User: The target is the Fe2OG dioxygenase domain of the PKHD-type hydroxylase Neut_0373 from Nitrosomonas eutropha.

Target sequence: KIMPPFFNRYSGKTNHYGFHVDNAMRMLPDGVGYVRADVSATLFLSNPQTYDGGELVINDTFGQQSVKLQAGSMVIYPSSSVHQVTPVTHGERIACFMFIQS

Starting nanobody, numbered sequentially: QVQLQESGGGLVQAGGSLRLSCAASGSSISDSIVTWYRQAPGKQREWVATMDPGGHTGYASSVEGRFTLSRDNAKNTVYLQMNSLKPEDTAVYYCNLLRGLRMYWGQGTQVTVSS

Predicted complex (target, then binder):
């Protein structure tokens, strides 16, 4: 079961982004039950050379992985991973964020 | 098998309009994220516009206000209306469909905007 995607837009003038942790459990929209989100994905829309900062950081047991991919690329990662998007200091970062239940 | 067919490209004068179509078979566009990208010679592919399954749209800053996405679920087709075209809009435009973490690409349609 795939949760609806979210658009994230960051402008480069004074924009920044803090830490967030994907929720491994989400309530269904009607409140009847819970949906476990086992996998998350980010679809990159802005090309990396068009903005500064804005790196997707995913923590795992071996350290942090920084991801900044070209338009049309997607990264898939465990929903329980701690991650952030580092501050965007110039330009505009646009991406789609998705949750996927197994 | 999912297939995408783009159409509607061509040569147009600056200030003119074109409507691109992306017709899908083998998968429903209403359950998919549909994205237009474009690529000019010698440049990287760039994002133009996206429509999610709920019908929400997003546009690149360079085209916002000039380009409009729409869809016709009965025809399983997404449209990109391109108005006030500029020479910098010249590119091959590609339709991409994302469903269930699978991406499908069209062959592209050439748009050329003369000054």
């Amino acid at each position: 079961k795939i949760m609806p995607p979210f658009f994230n837009r960051y402008s480069g003038k004074t924009n920044h982004y803090g830490f967030h942790v994907d929720n491994a459990m989400r309530m269904l929209p009607d409140g009847v039950g819970y949906v476990r989100a086992d996998v998350s994905a980010t679809l990159f829309l802005s090309n990396p050379q068009t903005y500064d900062g804005g790196e997707l950081v995913i923590n795992d047991t071996f350290g942090q992985q920084s991801v900044k991919l070209q338009a049309g690329s997607m990264v898939i990662y465990p929903s329980s991973s701690v991650h952030q998007v580092t501050p965007v200091t110039h330009g505009e970062r646009i991406a789609c964020f998705m949750f996927i239940q197994s | 098998q999912v297939q995408l067919q783009e159409s509607g490209g061509g040569l147009v004068q600056a200030g003119g309009s074109l409507r691109l179509s992306c017709a899908a078979s083998g998968s429903s566009i209403s359950d998919s994220i549909v994205t237009w990208y474009r690529q000019a010679p010698g440049k990287q592919r760039e994002w133009v516009a996206t429509m999610d399954p709920g019908g929400h749209t997003g546009y690149a800053s360079s085209v916002e206000g000039r380009f409009t996405l729409s869809r016709d679920n009965a025809k399983n087709t997404v449209y990109l209306q391109m108005n006030s075209l500029k020479p910098e809009d010249t590119a091959v435009y590609y339709c991409n469909l994302l469903r269930g973490l699978r991406m499908y690409w069209g062959q592209g349609t050439q748009v050329t905007v003369s000054s």

Model: Every structure and binding outcome here is predicted, with nothing measured.

User: The binder's CDR3 residue Met103 grazes the target's Leu43, Gly72 and Met74. Is Met103→Gln predicted to bind worse than the starting design, our reference?

Model: No, they're comparable, so the reference stays. Gln hydrogen-bonds to the target's Gly72 backbone, perhaps making up for the light hydrophobic contacts it gives up.

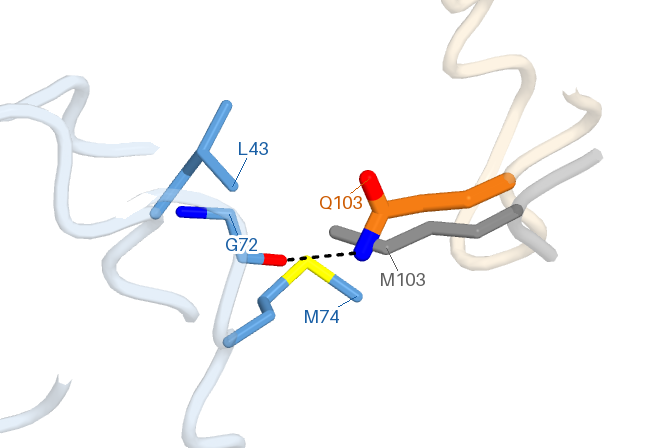
Met103→Gln beside Leu43, Gly72 and Met74, with the old side chain gray, the new one orange and target residues blue. Only one of the repeated predictions is pictured each time, with dashes for its possible hydrogen bonds; the text goes by what most predictions agree on, which may be fewer bonds.

User: Leu98, in CDR3, packs against the target's Met74 and Met98. What happens to affinity with Leu98→Tyr?

Model: Predicted affinity falls sharply, and no reliable pose emerges. A rigid ring with a hydroxyl probably fits poorly between these methionines.

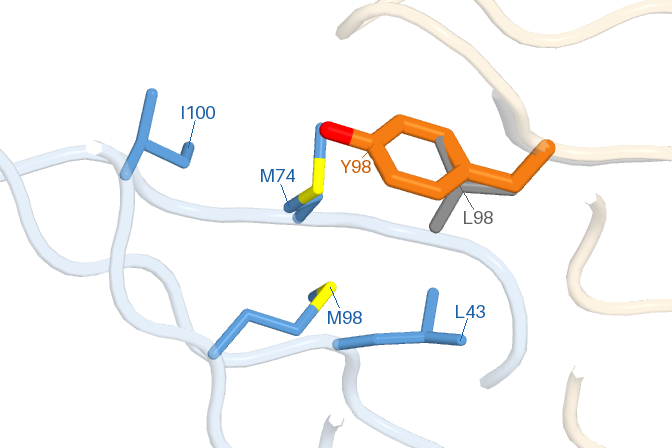
Leu98→Tyr overlaid on the earlier pose, near the target's Leu43, Met74 and Met98.

User: I only have budget for improvements. Pro53, in CDR2, rests on the target's Pro5. Does Pro53→Asp qualify?

Model: It doesn't; predicted binding drops steeply, with no dependable placement. Asp likely loosens the loop and puts a charge against a nonpolar ring.

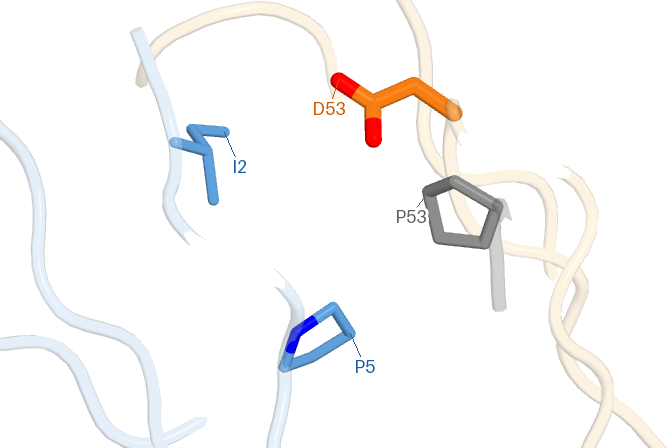
Pro53→Asp near the target's Ile2 and Pro5.

User: Thr50, in CDR2, lies against the target's Phe7. Should we expect Thr50→Lys to improve the binder?

Model: No, expect a large decline. The mutant has no convincing pose, possibly because a long, charged side chain would be buried against hydrophobic surface.

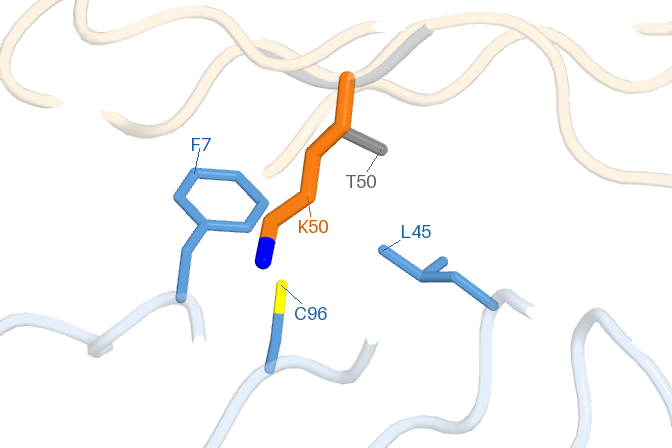
Thr50→Lys overlaid on the earlier pose, near the target's Phe7, Leu45 and Cys96.

User: Back to the binder's Leu98, against the target's Met74 and Met98. Is Leu98→Arg enhancing, neutral or detrimental?

Model: Strongly detrimental in the prediction, which cannot place it with confidence. Arg is longer than Leu, and these methionines offer its charge no partner.

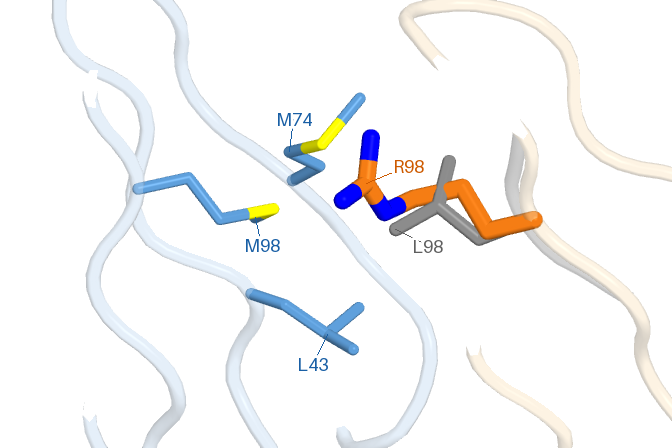
Leu98→Arg overlaid on the earlier pose, near the target's Leu43, Met74 and Met98.

User: Leu101, in CDR3, contacts the target's Met74, Ile76 and Ile100. Should Leu101→Ile bind worse than the reference?

Model: No, it's predicted to bind about the same and isn't kept. Ile loses the target's Ile100 but still covers Met74 and Ile76, which apparently suffices.

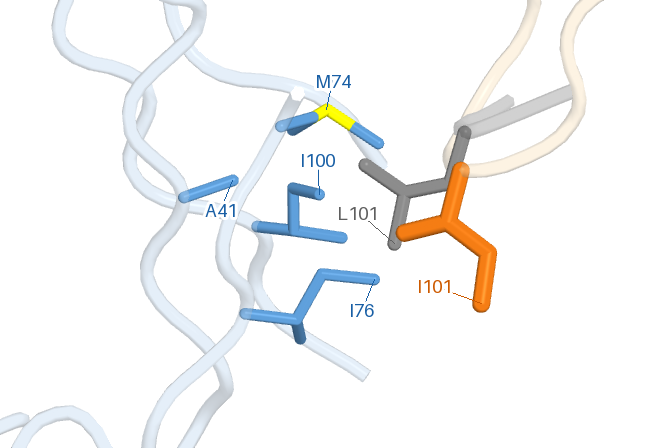
Leu101→Ile among the target's Met74, Ile76 and Ile100.

User: Gly100, in CDR3, just brushes the target's Ile2. Is Gly100→Asn worse at binding?

Model: No, it's predicted to be better and becomes the reference. Asn also only brushes Ile2, so the contacts don't explain the gain.

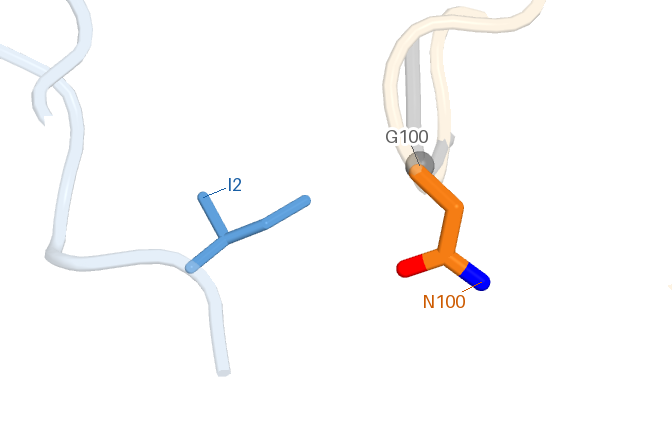
Gly100→Asn beside the target's Ile2.

User: Asp52, in CDR2, sits against the target's Pro5. What does Asp52→Leu do to affinity?

Model: Predicted affinity rises, and the change joins Asn100 in the reference. Leu packs against the target's Pro5, Phe6 and Phe7. This nonpolar stretch probably suits it better than a carboxylate, which is costly to strip of water.

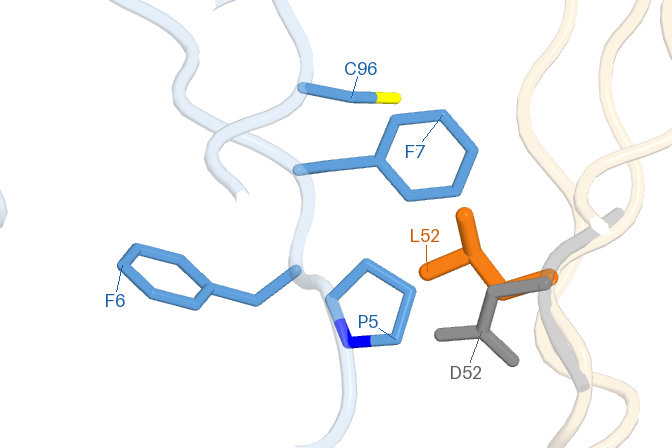
Asp52→Leu near the target's Pro5, Phe6 and Phe7.

User: Gly54, in CDR2, has no consistent target contact. Does Gly54→Glu earn a place in my budget?

Model: It doesn't; predicted binding is flat. Glu reaches the target's Pro4, but proline offers no complementary charge, so the contact probably adds little.

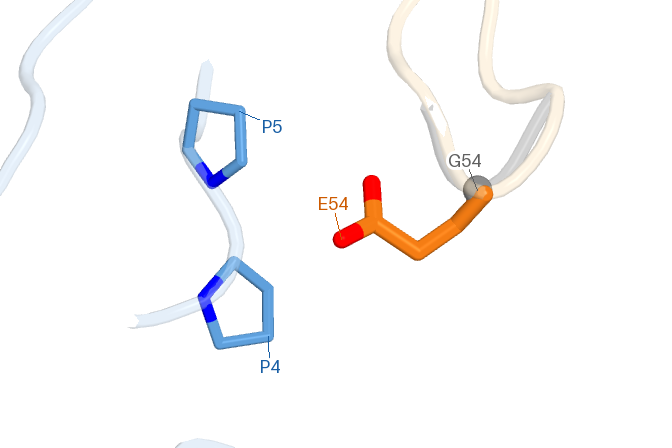
Gly54→Glu near the target's Pro4 and Pro5.

User: Ile33, in CDR1, packs against the target's Pro5 and Met98. Should we expect an improvement from Ile33→Trp?

Model: No, expect a steep decline. Trp keeps both partners and adds the target's Leu43 and Cys96. However, the binder's Leu52 loses Phe6, its Pro53 loses Pro5, and its Gln44 loses a hydrogen bond to Asn47. The bulky ring seems to push its neighbours off the target.

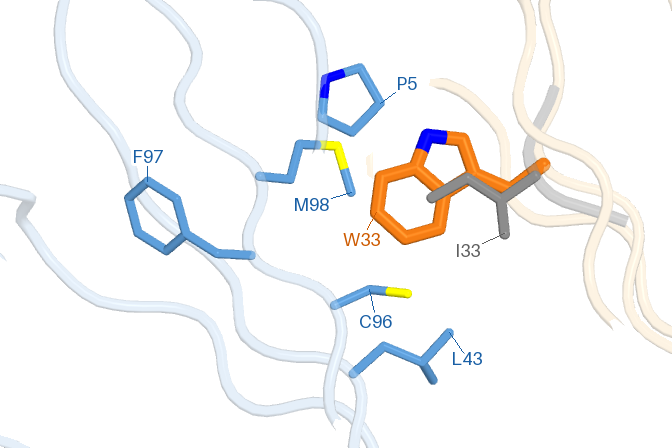
Ile33→Trp among the target's Pro5, Leu43, Cys96 and Met98.

User: How would you classify Leu98→Phe, where the binder's Leu meets the target's Met74 and Met98?

Model: Detrimental to predicted affinity, though less so than Tyr or Arg. Phe retains both methionine contacts, suggesting that shape matters here as well as hydrophobicity.

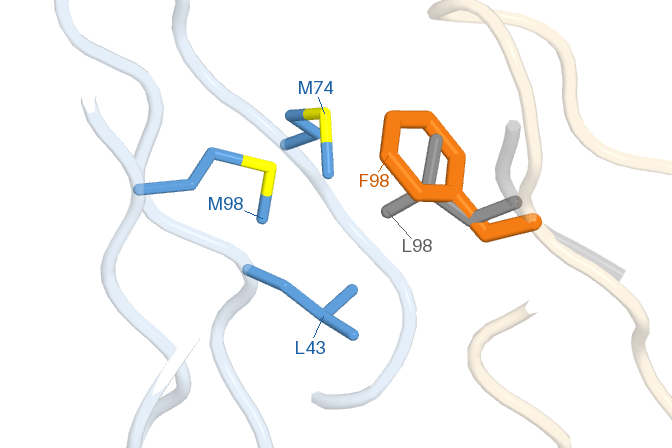
Leu98→Phe beside the target's Leu43, Met74 and Met98.

User: Gly58, in CDR2, barely reaches the target's Phe7. Should Gly58→His bind worse than the reference?

Model: No, it's predicted to bind better and becomes the reference. His packs against Phe7, as does the binder's Trp47 now. The binder's Tyr59 regains a backbone hydrogen bond to the target's Arg9, and its Met103 settles onto Leu43. Meanwhile, its Thr50 leaves Phe7 and its Leu52 leaves Pro5 and Phe6. Aromatic packing around Phe7 plausibly outweighs those losses.

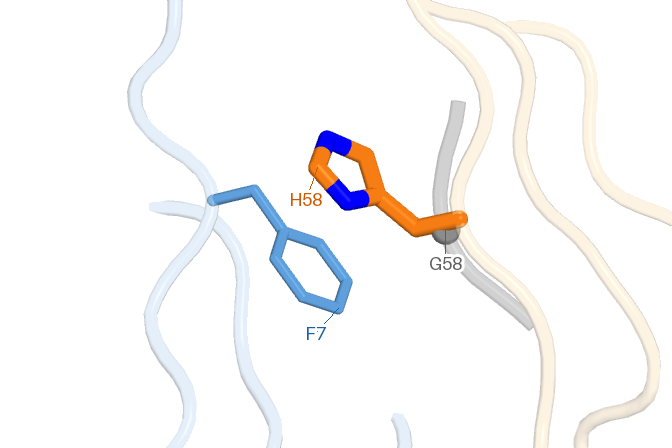
Gly58→His beside the target's Phe7.

User: Thr35, in CDR1, lightly touches the target's Leu45. Is Thr35→Ala worse at binding?

Model: Yes, it's predicted to be worse. Ala makes no steady contact, and the binder's Leu98 loses its current contact with the target's Leu43. Thr may fill space that supports nearby packing.

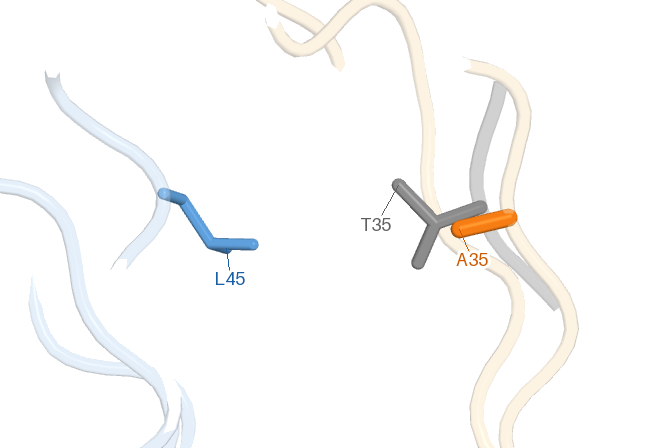
Thr35→Ala near the target's Leu45.

User: The binder's Leu98 now touches the target's Leu43, Met74 and Met98. What happens to affinity with Leu98→Trp?

Model: Predicted affinity falls a long way. Trp keeps those partners and adds the target's Ala41. The binder's Ile33 also gains Cys96, while its Met103 and Tyr37 gain packing and a hydrogen bond, respectively, with Gly72. These contacts don't explain the loss, but every replacement tried here is larger than Leu, which suggests crowding.

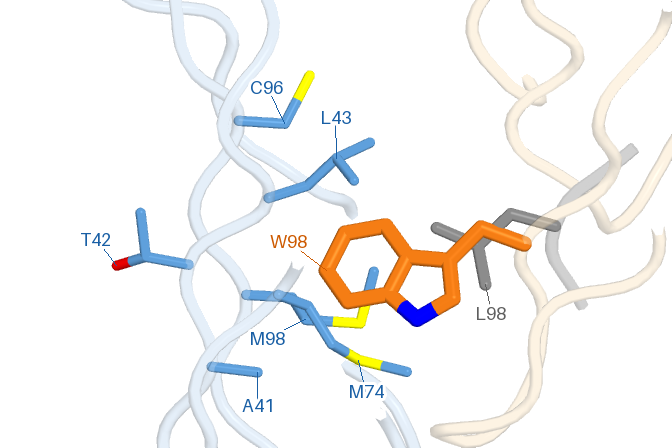
Leu98→Trp among the target's Ala41, Leu43, Met74 and Met98.

User: The binder's Ile33 still rests on the target's Pro5 and Met98. Does Ile33→Gly qualify as an improvement?

Model: It doesn't; predicted binding goes far down. Gly holds neither contact, the binder's Leu98 loses the target's Leu43, and its Trp105 loses Gly72. Together with the Trp mutant, this points to a site needing a medium-sized side chain.

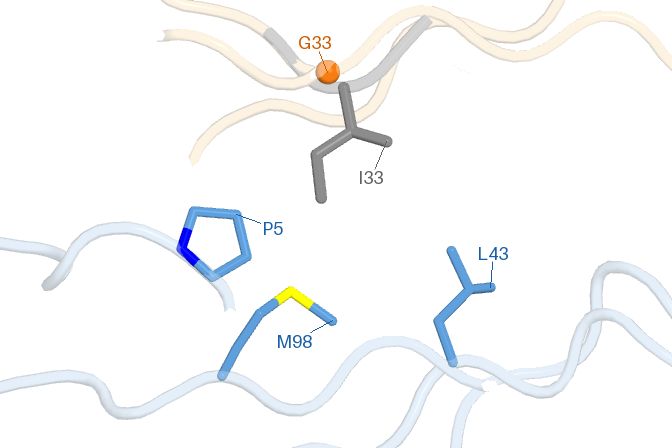
Ile33→Gly near the target's Pro5, Leu43 and Met98.

User: Given the light touch of the binder's Thr35 on the target's Leu45, should we expect Thr35→Val to help?

Model: No, expect no meaningful change, so Thr stays. Val grazes the target's Leu43 and Leu45, and the binder's Met103 shifts from Leu43 to Met74. Val matches Thr's shape where Ala doesn't, so branched bulk probably matters more than the hydroxyl.

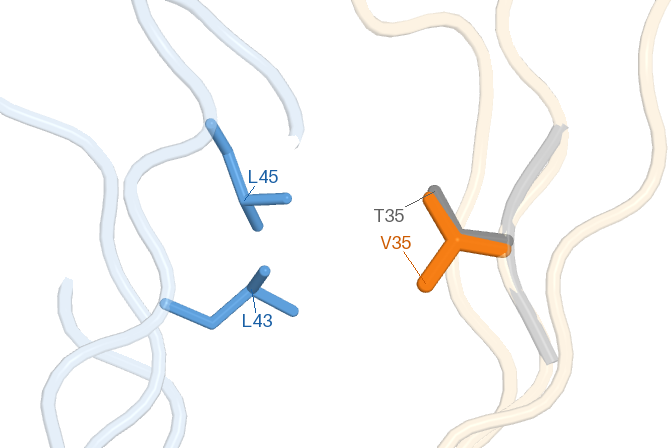
Thr35→Val near the target's Leu43 and Leu45.

User: The binder's Leu101 covers the target's Met74, Ile76 and Ile100. Is Leu101→Ser enhancing, neutral or detrimental?

Model: Detrimental, by prediction. Ser keeps only the target's Ile100. The comparable Ile mutant kept Met74 and Ile76 instead, so covering those likely matters most.

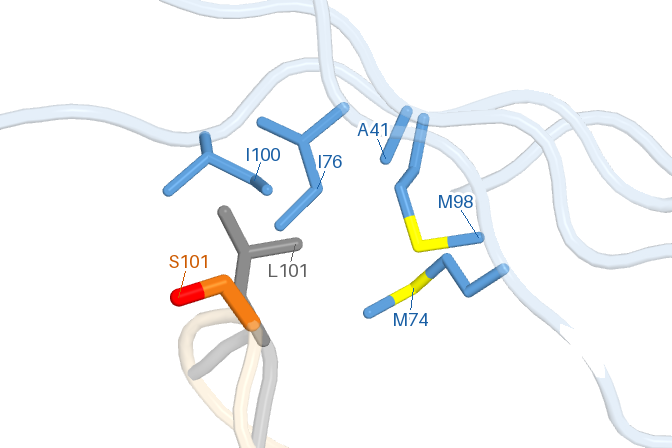
Leu101→Ser near the target's Met74, Ile76 and Ile100.

User: Tyr59, in CDR2, makes a backbone hydrogen bond to the target's Arg9. Should Tyr59→Trp bind worse than the reference?

Model: No, predicted binding is about the same, and Tyr stays. The bond persists, presumably because it doesn't depend on the side chain.

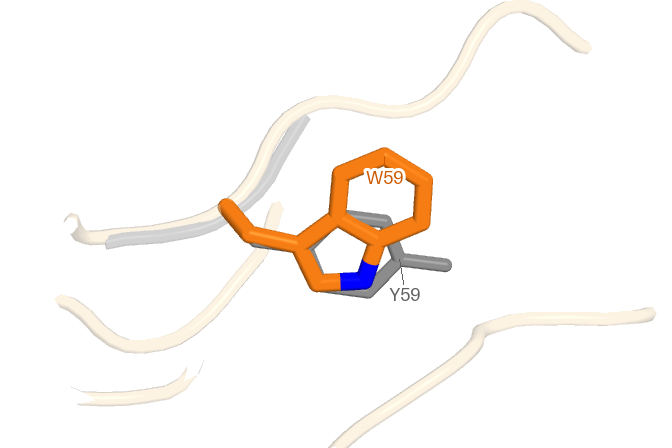
Tyr59→Trp, with no target residue close enough to be drawn.

User: Which design is best overall?

Model: The one carrying Asp52→Leu, Gly58→His and Gly100→Asn. It is predicted to bind far better than the start, with a confidently modelled interface.

Final sequence: QVQLQESGGGLVQAGGSLRLSCAASGSSISDSIVTWYRQAPGKQREWVATMLPGGHTHYASSVEGRFTLSRDNAKNTVYLQMNSLKPEDTAVYYCNLLRNLRMYWGQGTQVTVSS

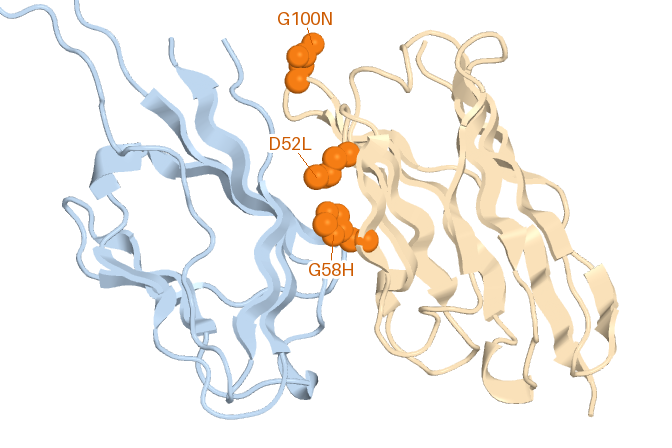
The final complex, with the target pale blue, the binder pale orange and the changed side chains as orange spheres.

User: What does this target want from a binder?

Model: The predictions favor closely fitted nonpolar side chains on its hydrophobic face. On the binder, that means Ile33 against the target's Pro5 and Met98, Leu98 against Leu43, Met74 and Met98, and Leu or Ile at 101 over Met74 and Ile76. They also favor Pro53 on the target's Pro5, His58 on its Phe7, Leu over Asp at 52, Thr or Val at 35, and, for unclear reasons, Asn at 100.

The binder's framework contributes too, though no mutant tests it. Tyr37 and Trp47 pack around the target's Leu45, while Gln44 and Arg45 hydrogen-bond to its Gln49, Asn47 and Ala71. Binder positions 54, 59 and 103 tolerate the changes tried.

The predictions disfavor charged replacements at binder positions 50, 53 and 98, large rings at 33 and 98, and shrinking 33, 35 or 101. Fit appears to matter more than added contact.